The target is a protein annotated as part of a plasmid stabilization system, and the sequence shown may be a single domain of it. The binder is an antibody Fv.

Target sequence: MVTVAYHPHFEKTIRKISDARVREHVKQQIIKVIENPSTGKPMRYCRKQTREVYIPPFRLSYWYDKRQDTIVFLALYHKDEQ

Starting design: VH: QVQLVQSGAEVKKPGSSVKVSCKASGGSVYSTVNSWVRQAPGQGLEWMGWILLMLDWTNYAQKFQGRVIITADESSNTAYMELNSLKSEDTAVYYCAKPGGEKGGLIPMGFPLPFDIWGQGTMVTVSS VL: DIVLTQTPLSLPVSLGDQASISCRSSQSLLGSSGNSLLHWYLQKPGQSPKLLIYKASNRASGVPDRFSGSGSGTDFTLKISRVEAEDLGVYFCSQTYTKDSITFGAGTKLELK

This is the structural model for those sequences.
Amino acid sequence: MVTVAYHPHFEKTIRKISDARVREHVKQQIIKVIENPSTGKPMRYCRKQTREVYIPPFRLSYWYDKRQDTIVFLALYHKDEQ
Amino acid sequence: QVQLVQSGAEVKKPGSSVKVSCKASGGSVYSTVNSWVRQAPGQGLEWMGWILLMLDWTNYAQKFQGRVIITADESSNTAYMELNSLKSEDTAVYYCAKPGGEKGGLIPMGFPLPFDIWGQGTMVTVSS
Amino acid sequence: DIVLTQTPLSLPVSLGDQASISCRSSQSLLGSSGNSLLHWYLQKPGQSPKLLIYKASNRASGVPDRFSGSGSGTDFTLKISRVEAEDLGVYFCSQTYTKDSITFGAGTKLELK
């Protein structure tokens, strides 16, 4: 089990999801990442150790350092906002 | 500094239920795991379960699955543990516990952190 | 469930003695990063448990340096280099290797001879 932390802004984004079905799906995807941090797609070099998971219409962005066994949840954003 | 203050001692009859509260101050019940651990008189510590309210994510120890309900209410910043179908073997001190708070502007969810902050304990006595 | 076996269950000491408490896990607690997810608590009489050591060897804030933890995988040791009166109580090891099966050792009572 990895060490998990997040930015306070990330927490606020989760609570602002108004559709209950979407919010539940997002929460389940976050849980899946916590249980298997390598699930997300690695990002390009300039976003070192960052991974993303598609959760339509959103992208879940997180930082994963395998050496420190640590996840930091960075952002949940709409795919058109990247 | 985060503090956890629990509700007062309770005396219950077998077959009834108890709901213990744990009010947090200086920290959030929403953001990090809230765990419950009990200790029967003269016995060791027994983890019951936890909730991470931000994700509506609960996990219960197998022994208590089906009898325990852990919830939290963000508006009162309070976590709760309800234990149903009480037996005399459930006589114990019930503790709420949390991992440590913010570090470097980040909020830890609590996995796989140990419990750094403990409530004062709530004695629940089950007797007929 | 992961079983943690503590030895001894009772450890009589004189003040100033070195004390050593063992915790053995039924399976490896070694995470992918090389950290072992084994922690130590002290419970003084009439008090809530207090965290002493996390991830096998890291002292919690405010814990004196006479406390040290060691070990990896399945075998862990807590040492107190010079026992003081405030160190008396029950020591528990605990593991957080899985999120849904957190367990404790039975405890080791550190008490005066």

The site covers the target's opening stretch from Met1 to His7, helical surfaces from Pro8 to Arg15 and Glu24 to Glu35, and a loop and strand from Lys66 to Phe73. Numbering runs sequentially along each chain. Antibody residues are marked VH or VL, and all others belong to the target.

Nothing here is measured in a laboratory: structures are predicted, and each outcome is judged from the modelled interface. Each trial is compared with the working design, the best so far.

What happens on changing VH serine 31 to alanine and VH aspartate 56 to serine? The serine hydrogen-bonds to Tyr6 and Glu11, and the aspartate forms a salt bridge with Lys27 while lying near Glu24.

Result: Predicted affinity is about the same, and the starting design stays. Alanine keeps the backbone bond to Tyr6, the new serine only grazes Lys27, and VH Phe111 loses touch with Val4. The polar side-chain bonds seem dispensable, perhaps because water can replace them.

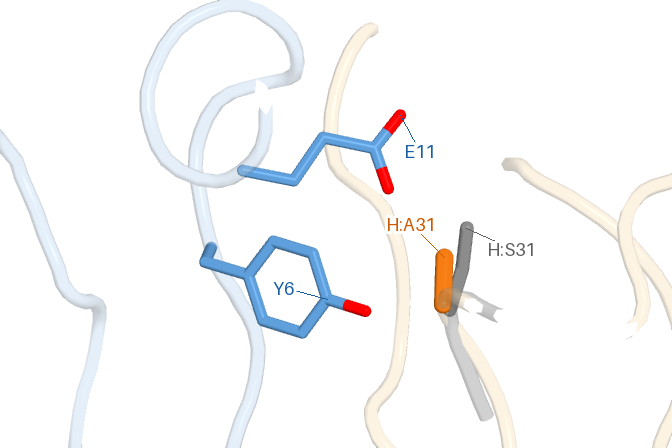
VH serine 31 to alanine beside Tyr6 and Glu11, with the old side chain gray, the new one orange and target residues blue. In every panel, a dashed line is a polar contact in that particular model; the text counts only contacts that most of the models share.

How does the design fare with VH tyrosine 30 to tryptophan, VH leucine 55 to aspartate, VH methionine 109 to leucine and VL lysine 99 to aspartate? The tyrosine touches Glu11 and Arg15, and the leucine Lys27, Ile30 and Ile31. The methionine lies among Val4, Tyr6, Ile34 and Phe73, while the lysine pairs with Glu35.

Result: It scores far below the working design, and the model cannot place it reliably. An acid beside two isoleucines is a plausible cause, but the four mutations cannot be separated.

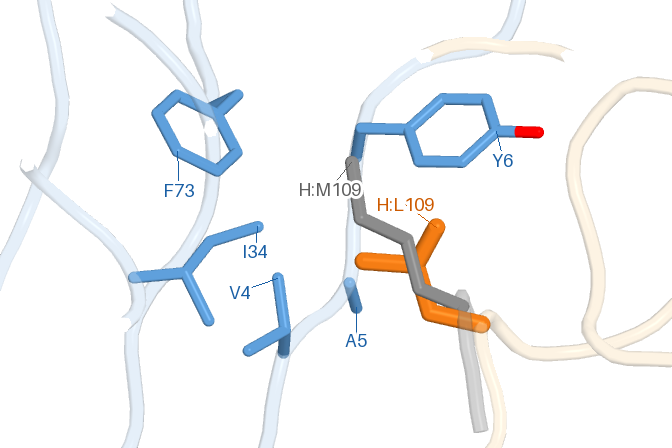
VH methionine 109 to leucine, laid onto the earlier design's pose, with Val4, Tyr6, Ile34 and Phe73.

What about VH isoleucine 107 to valine with VL tyrosine 97 to methionine? The isoleucine rests on Tyr6 and Pro8, bonding backbone to backbone with Tyr6. The tyrosine just brushes Met1.

Result: The score holds level, so neither is kept. Valine gives up Pro8 but retains Tyr6 and the backbone bond, suggesting that a smaller nonpolar side chain suffices.

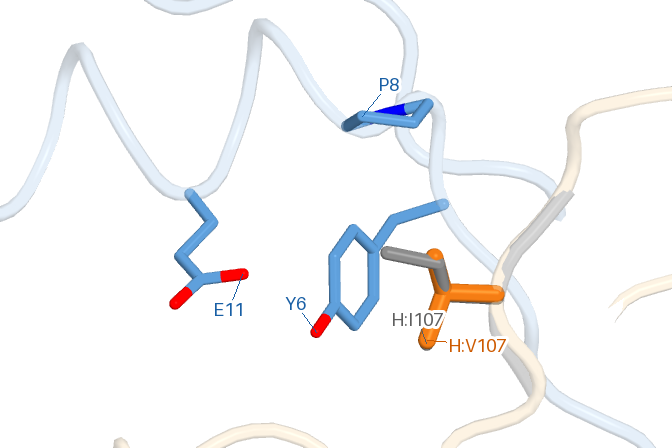
VH isoleucine 107 to valine, with Tyr6, Pro8 and Glu11.

And VH isoleucine 107 to threonine with VL serine 101 to threonine? The isoleucine covers Tyr6 and Pro8, while the serine has no lasting target contact.

Result: Predicted affinity is lower, and the pair is dropped. VH Thr107 makes the same contacts as valine did, so contacts alone do not explain this. Its hydroxyl may be costly to shield from water, though the VL mutation could contribute.

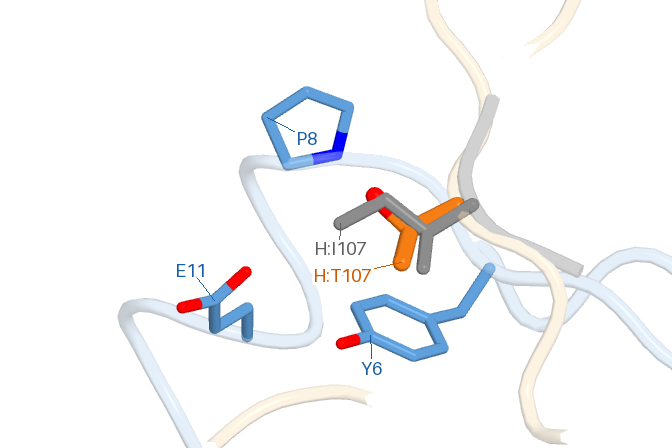
VH isoleucine 107 to threonine, with Tyr6, Pro8 and Glu11.

What follows from VH proline 112 to tryptophan and VL serine 32 to asparagine? The proline touches Met1 and Thr3, and the serine hydrogen-bonds to Asp69.

Result: The variant is expected to be a stronger binder and becomes the working design. Tryptophan spreads across Met1, Val2, Val4 and Ile34, and asparagine adds a backbone bond to Asp69. Either the wider nonpolar coverage or the added bond could outweigh VH Phe111 losing Val4.

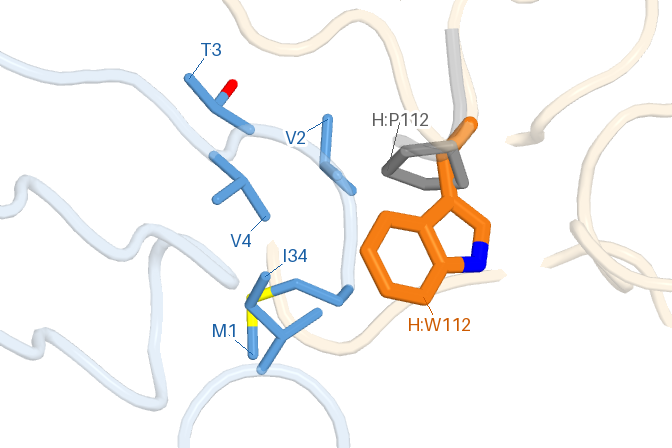
VH proline 112 to tryptophan, with Met1 through Val4 and Ile34.

What is the effect of VH methionine 54 to alanine, VH leucine 55 to glutamate, VH methionine 109 to valine and VL lysine 55 to phenylalanine? VH Met54 lies against Tyr6 and Glu11, VH Leu55 and VH Met109 occupy their hydrophobic patches, and the lysine skims Val2.

Result: Predicted affinity is far lower, with no dependable binding arrangement, and the set is discarded. Shortening two methionines while adding a charge may undermine the nonpolar core of the interface.

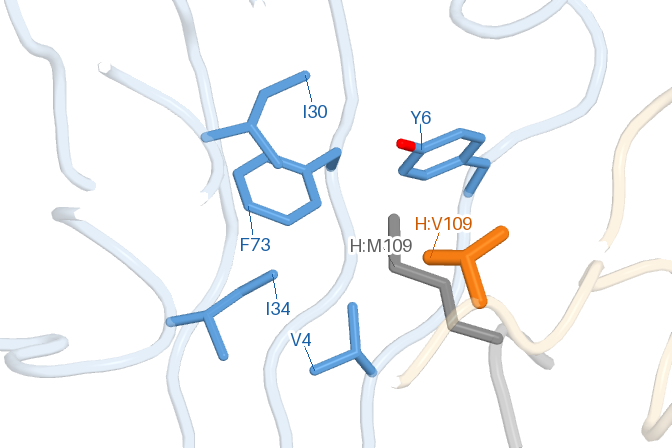
VH methionine 109 to valine, with Val4, Tyr6, Ile30, Ile34 and Phe73.

What comes of VH serine 31 to glutamate, VH proline 108 to tyrosine, VL glycine 31 to arginine and VL asparagine 32 to serine? The serine bonds to Tyr6 and Glu11, and the asparagine to Asp69. The proline lightly meets Val4 and Ala5, as the glycine does Asp69.

Result: This scores above the working design, and all four are carried forward. Arginine forms a salt bridge with Asp69 and touches Met1, tyrosine covers Thr3 and Ala5, and the restored serine bonds to the Lys66 backbone. Filling out two scant contacts may compensate for putting glutamate near the like-charged Glu11.

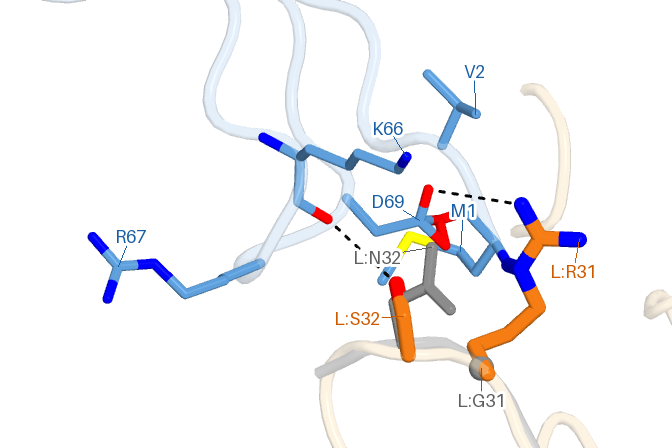
VL asparagine 32 to serine and VL glycine 31 to arginine, with Met1, Lys66 and Asp69.

How do VH leucine 55 to glycine and VH tryptophan 112 to aspartate compare? The leucine contacts Lys27, Ile30 and Ile31, and the tryptophan now meets Met1, Val2 and Ile34.

Result: Predicted affinity is essentially unchanged, and the working design stands. Glycine makes little contact, but aspartate hydrogen-bonds to Thr3 and VH Met54 reaches Phe10. Gains may offset losses, or neither large side chain is essential.

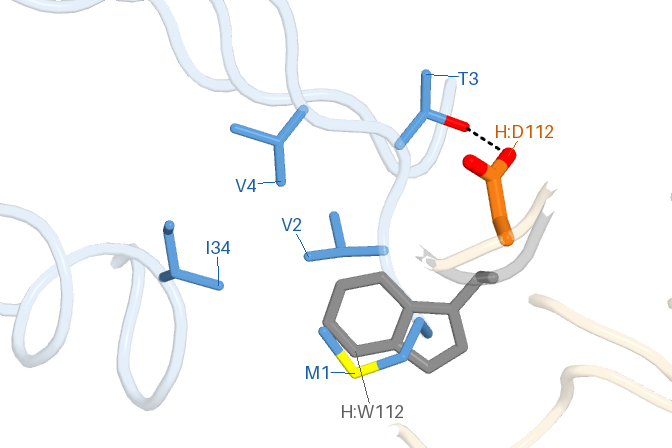
VH tryptophan 112 to aspartate, with Met1 through Val4 and Ile34.

What about VH leucine 106 to methionine and VL serine 33 to histidine? The leucine touches Ala5, His7 and Val72, and the serine Gln68.

Result: The two designs score alike, so nothing is adopted. Methionine settles against Tyr6 and His7, and histidine bonds to the Arg67 backbone, apparently exchanging contacts for others of similar worth.

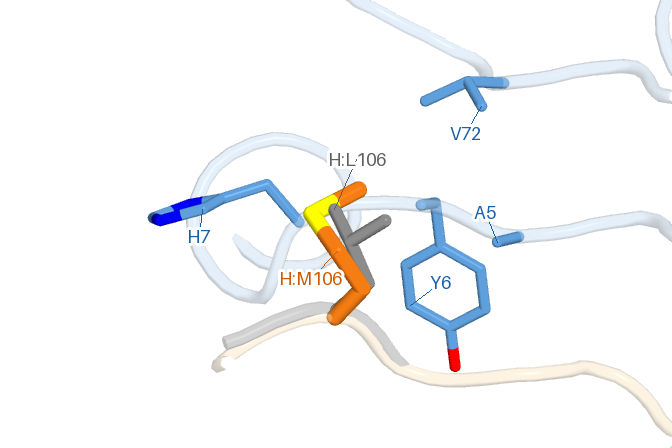
VH leucine 106 to methionine, with Ala5, Tyr6, His7 and Val72.

What happens with VH tyrosine 30 to asparagine and VH tryptophan 112 to asparagine? The tyrosine lies along Glu11 and Arg15, and the tryptophan over Met1, Val2 and Ile34.

Result: Predicted affinity is higher, and both join the working design. VH Asn30 hydrogen-bonds to Glu11, and VH Asn112 to Thr3 and the Met1 backbone. VH Phe111 regains Val4, VL Tyr97 gains a backbone bond to Met1, and VH Glu31 no longer crowds Glu11. Compact polar side chains may let the target's first residues seat better, though the credit cannot be divided.

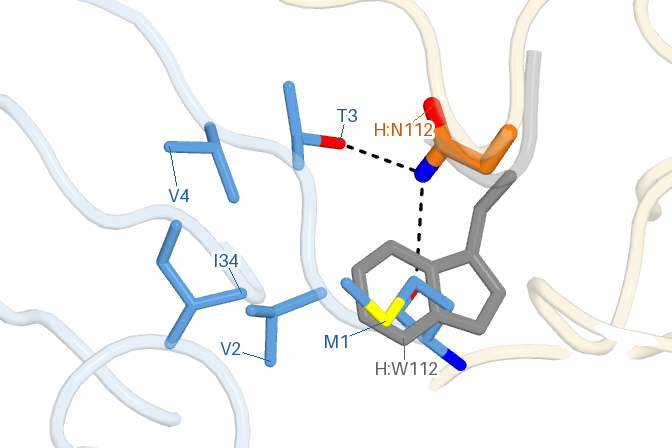
VH tryptophan 112 to asparagine, with Met1 through Val4 and Ile34.

How does the design respond to VH leucine 55 to isoleucine and VH asparagine 112 to serine? The leucine spans Lys27, Ile30 and Ile31, and the asparagine bonds to Met1 and Thr3.

Result: A weaker binder is expected, and both are set aside. Isoleucine reaches only Ile30, serine makes neither hydrogen bond, and VH Asp56 loses its salt bridge. Since glycine was tolerated at VH 55, the missing bonds or isoleucine's branched shape seem likelier causes than reduced packing.

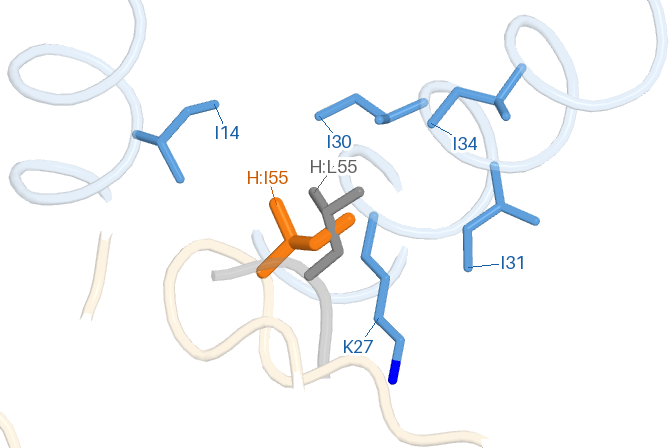
VH leucine 55 to isoleucine, with Ile14, Lys27, Ile30, Ile31 and Ile34.

What do VH phenylalanine 111 to histidine and VL serine 32 to glutamate do? The phenylalanine contacts Met1, Val4 and Ile34, and the serine bonds to the Lys66 backbone.

Result: The score hardly moves, and neither is retained. Histidine loses Ile34 but bonds to the Val2 backbone, plausibly an even trade. Glutamate touches Lys66 without forming a salt bridge.

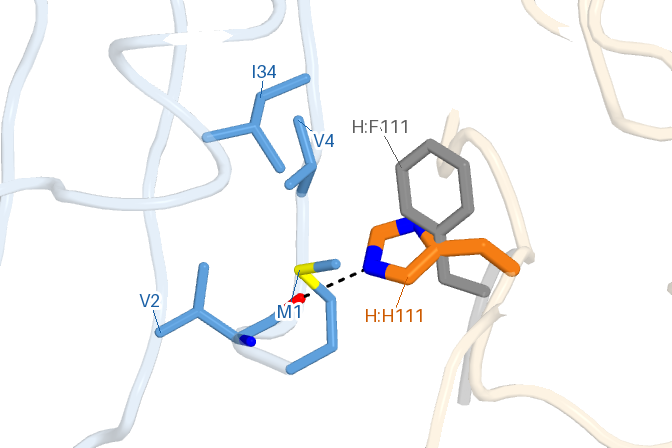
VH phenylalanine 111 to histidine, with Met1, Val2, Val4 and Ile34.

What about VH glutamate 31 to arginine with VL tyrosine 97 to arginine? The old residues bond through their backbones, to Tyr6 and Met1 respectively.

Result: Predicted affinity is comparable, leaving the working design in place. Both backbone bonds survive, and VH Arg31 adds a salt bridge with Glu11. That pair may be too exposed to water to contribute much.

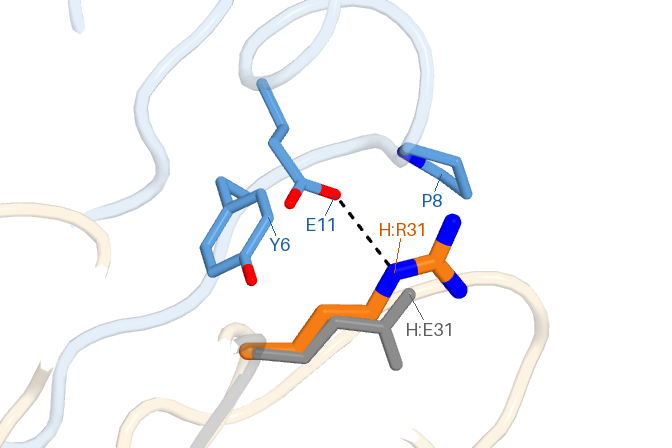
VH glutamate 31 to arginine, with Tyr6, Pro8 and Glu11.

What is the effect of VL tyrosine 97 to histidine and VL lysine 99 to aspartate? The tyrosine's backbone holds Met1, while the lysine touches Met1 and pairs with Glu35.

Result: The variant ties with the working design and is not adopted. Histidine keeps the backbone bond, and aspartate touches only Met1. The Glu35 salt bridge therefore looks expendable, and this charge reversal is unlikely to explain the earlier collapse alone.

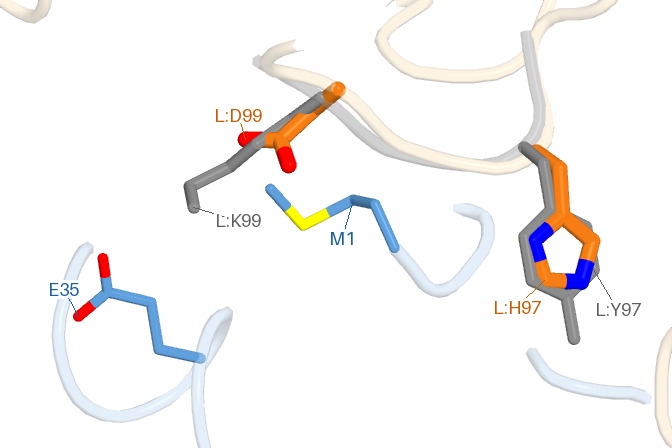
VL lysine 99 to aspartate and VL tyrosine 97 to histidine, with Met1 and Glu35.

What comes of VH glutamate 31 to phenylalanine, VH methionine 54 to tryptophan, VH leucine 55 to phenylalanine and VH methionine 109 to phenylalanine? The glutamate and both methionines meet Tyr6, with VH Met109 also reaching Val4, Ile34 and Phe73. The leucine sits against Lys27, Ile30 and Ile31.

Result: This is expected to be a much weaker binder and is discarded. VH Phe109 keeps methionine's contacts, but VH Trp54 moves to Ile14 and Arg23, and VH Phe55 loses Ile31. VH Asn30 lets go of Glu11, and VH Trp57 of Ile34. Four added aromatic side chains probably crowd the interface.

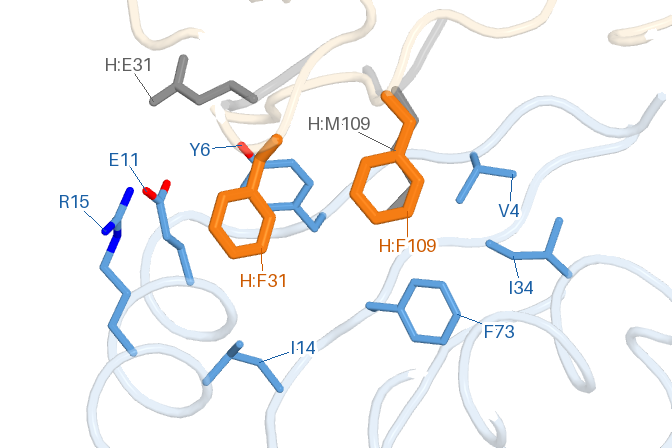
VH methionine 109 to phenylalanine and VH glutamate 31 to phenylalanine, with Val4, Tyr6, Glu11, Ile14, Ile34 and Phe73.

How about VH aspartate 56 to histidine and VL tyrosine 97 to tryptophan? The aspartate lies near both Lys27 and Glu24, and the tyrosine bonds to the Met1 backbone.

Result: Predicted affinity stays level, so the working design remains. Histidine hydrogen-bonds to Glu24, and relief from repulsion may balance the lost Lys27 salt bridge. Tryptophan preserves the backbone bond.

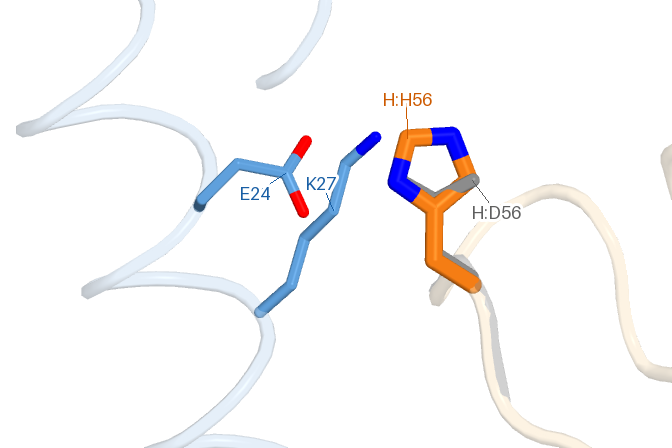
VH aspartate 56 to histidine, with Glu24 and Lys27.

What follows from VH leucine 106 to tyrosine and VH tyrosine 108 to leucine? The leucine touches Ala5, His7 and Val72, and the tyrosine Thr3 and Ala5.

Result: The score is much the same, and neither is kept. VH Tyr106 covers Tyr6, His7 and Val72, while VH Leu108 retains only Ala5. Both positions seem to accept aliphatic or aromatic side chains.

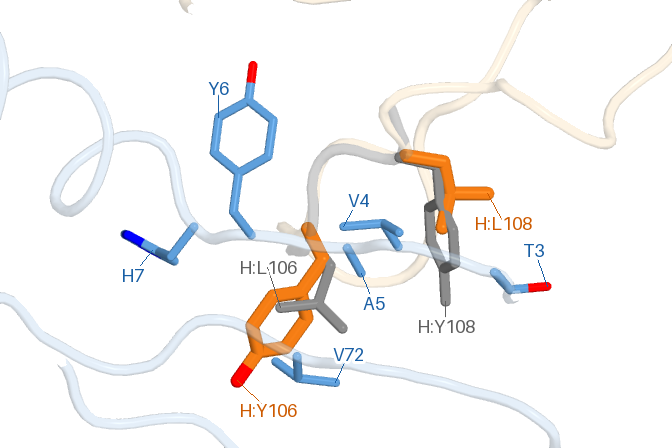
VH leucine 106 to tyrosine and VH tyrosine 108 to leucine, with Thr3 through His7 and Val72.

What happens with VH leucine 55 to glutamate and VH leucine 106 to tryptophan? The first contacts Lys27, Ile30 and Ile31, and the second Ala5, His7 and Val72.

Result: The variant scores far below the working design and is dropped. Glutamate keeps the same neighbours but forms no salt bridge, and tryptophan touches what tyrosine did. An unpaired charge against isoleucines is the likelier cause, since every variant with an acid there fares badly, although tryptophan's bulk may contribute.

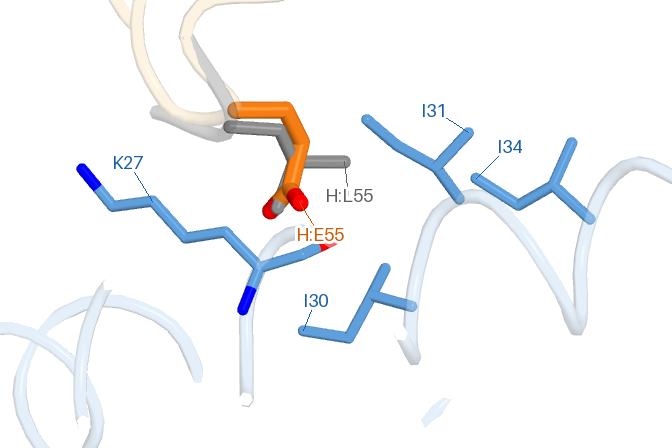
VH leucine 55 to glutamate, with Lys27, Ile30, Ile31 and Ile34.

The best design overall is the one that gained the two asparagines. It scores far above the start and has a confidently predicted interface. It differs from the start at VH Asn30, VH Glu31, VH Tyr108, VH Asn112 and VL Arg31.

Final design: VH: QVQLVQSGAEVKKPGSSVKVSCKASGGSVNETVNSWVRQAPGQGLEWMGWILLMLDWTNYAQKFQGRVIITADESSNTAYMELNSLKSEDTAVYYCAKPGGEKGGLIYMGFNLPFDIWGQGTMVTVSS VL: DIVLTQTPLSLPVSLGDQASISCRSSQSLLRSSGNSLLHWYLQKPGQSPKLLIYKASNRASGVPDRFSGSGSGTDFTLKISRVEAEDLGVYFCSQTYTKDSITFGAGTKLELK

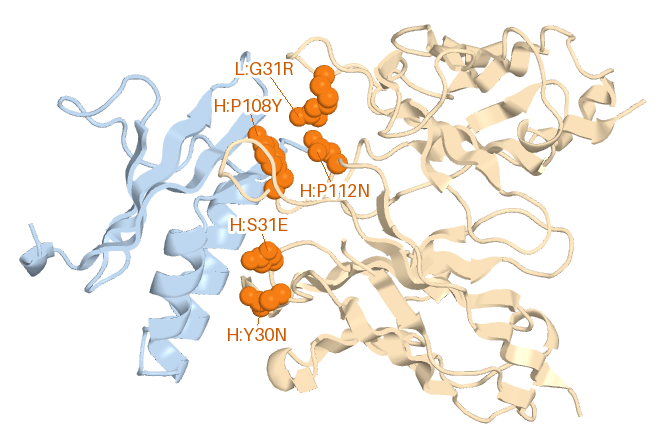
The whole final complex, with the target pale blue, the binder pale orange and side chains that differ from the start as orange spheres.

So what does this target want from a binder? The predictions favor a third VH loop that runs along its opening strand, with backbone bonds from VH 107 to Tyr6 and VH 109 to Val4. They favor isoleucine or valine at VH 107, and a nonpolar core of VH Met54, VH Leu55, VH Trp57 and VH Met109 facing Tyr6, Ile30, Ile31, Ile34 and Phe73. The methionines change only alongside VH 55, so their individual importance is unresolved.

Around that core, the predictions favor asparagine at VH 30 for Glu11 and at VH 112 for Met1 and Thr3, arginine at VL 31 for Asp69, and tyrosine or leucine at VH 108 over Ala5. Each arrives with other mutations, so none has sole credit. VH 31, VH 56, VL 97 and VL 99 accept varied side chains, and salt bridges to Glu11, Lys27 or Glu35 from these positions appear to add little.

The predictions argue most consistently against an acid at VH 55. They also disfavor loading the core with several aromatic rings at once and, less certainly, a polar side chain at VH 107.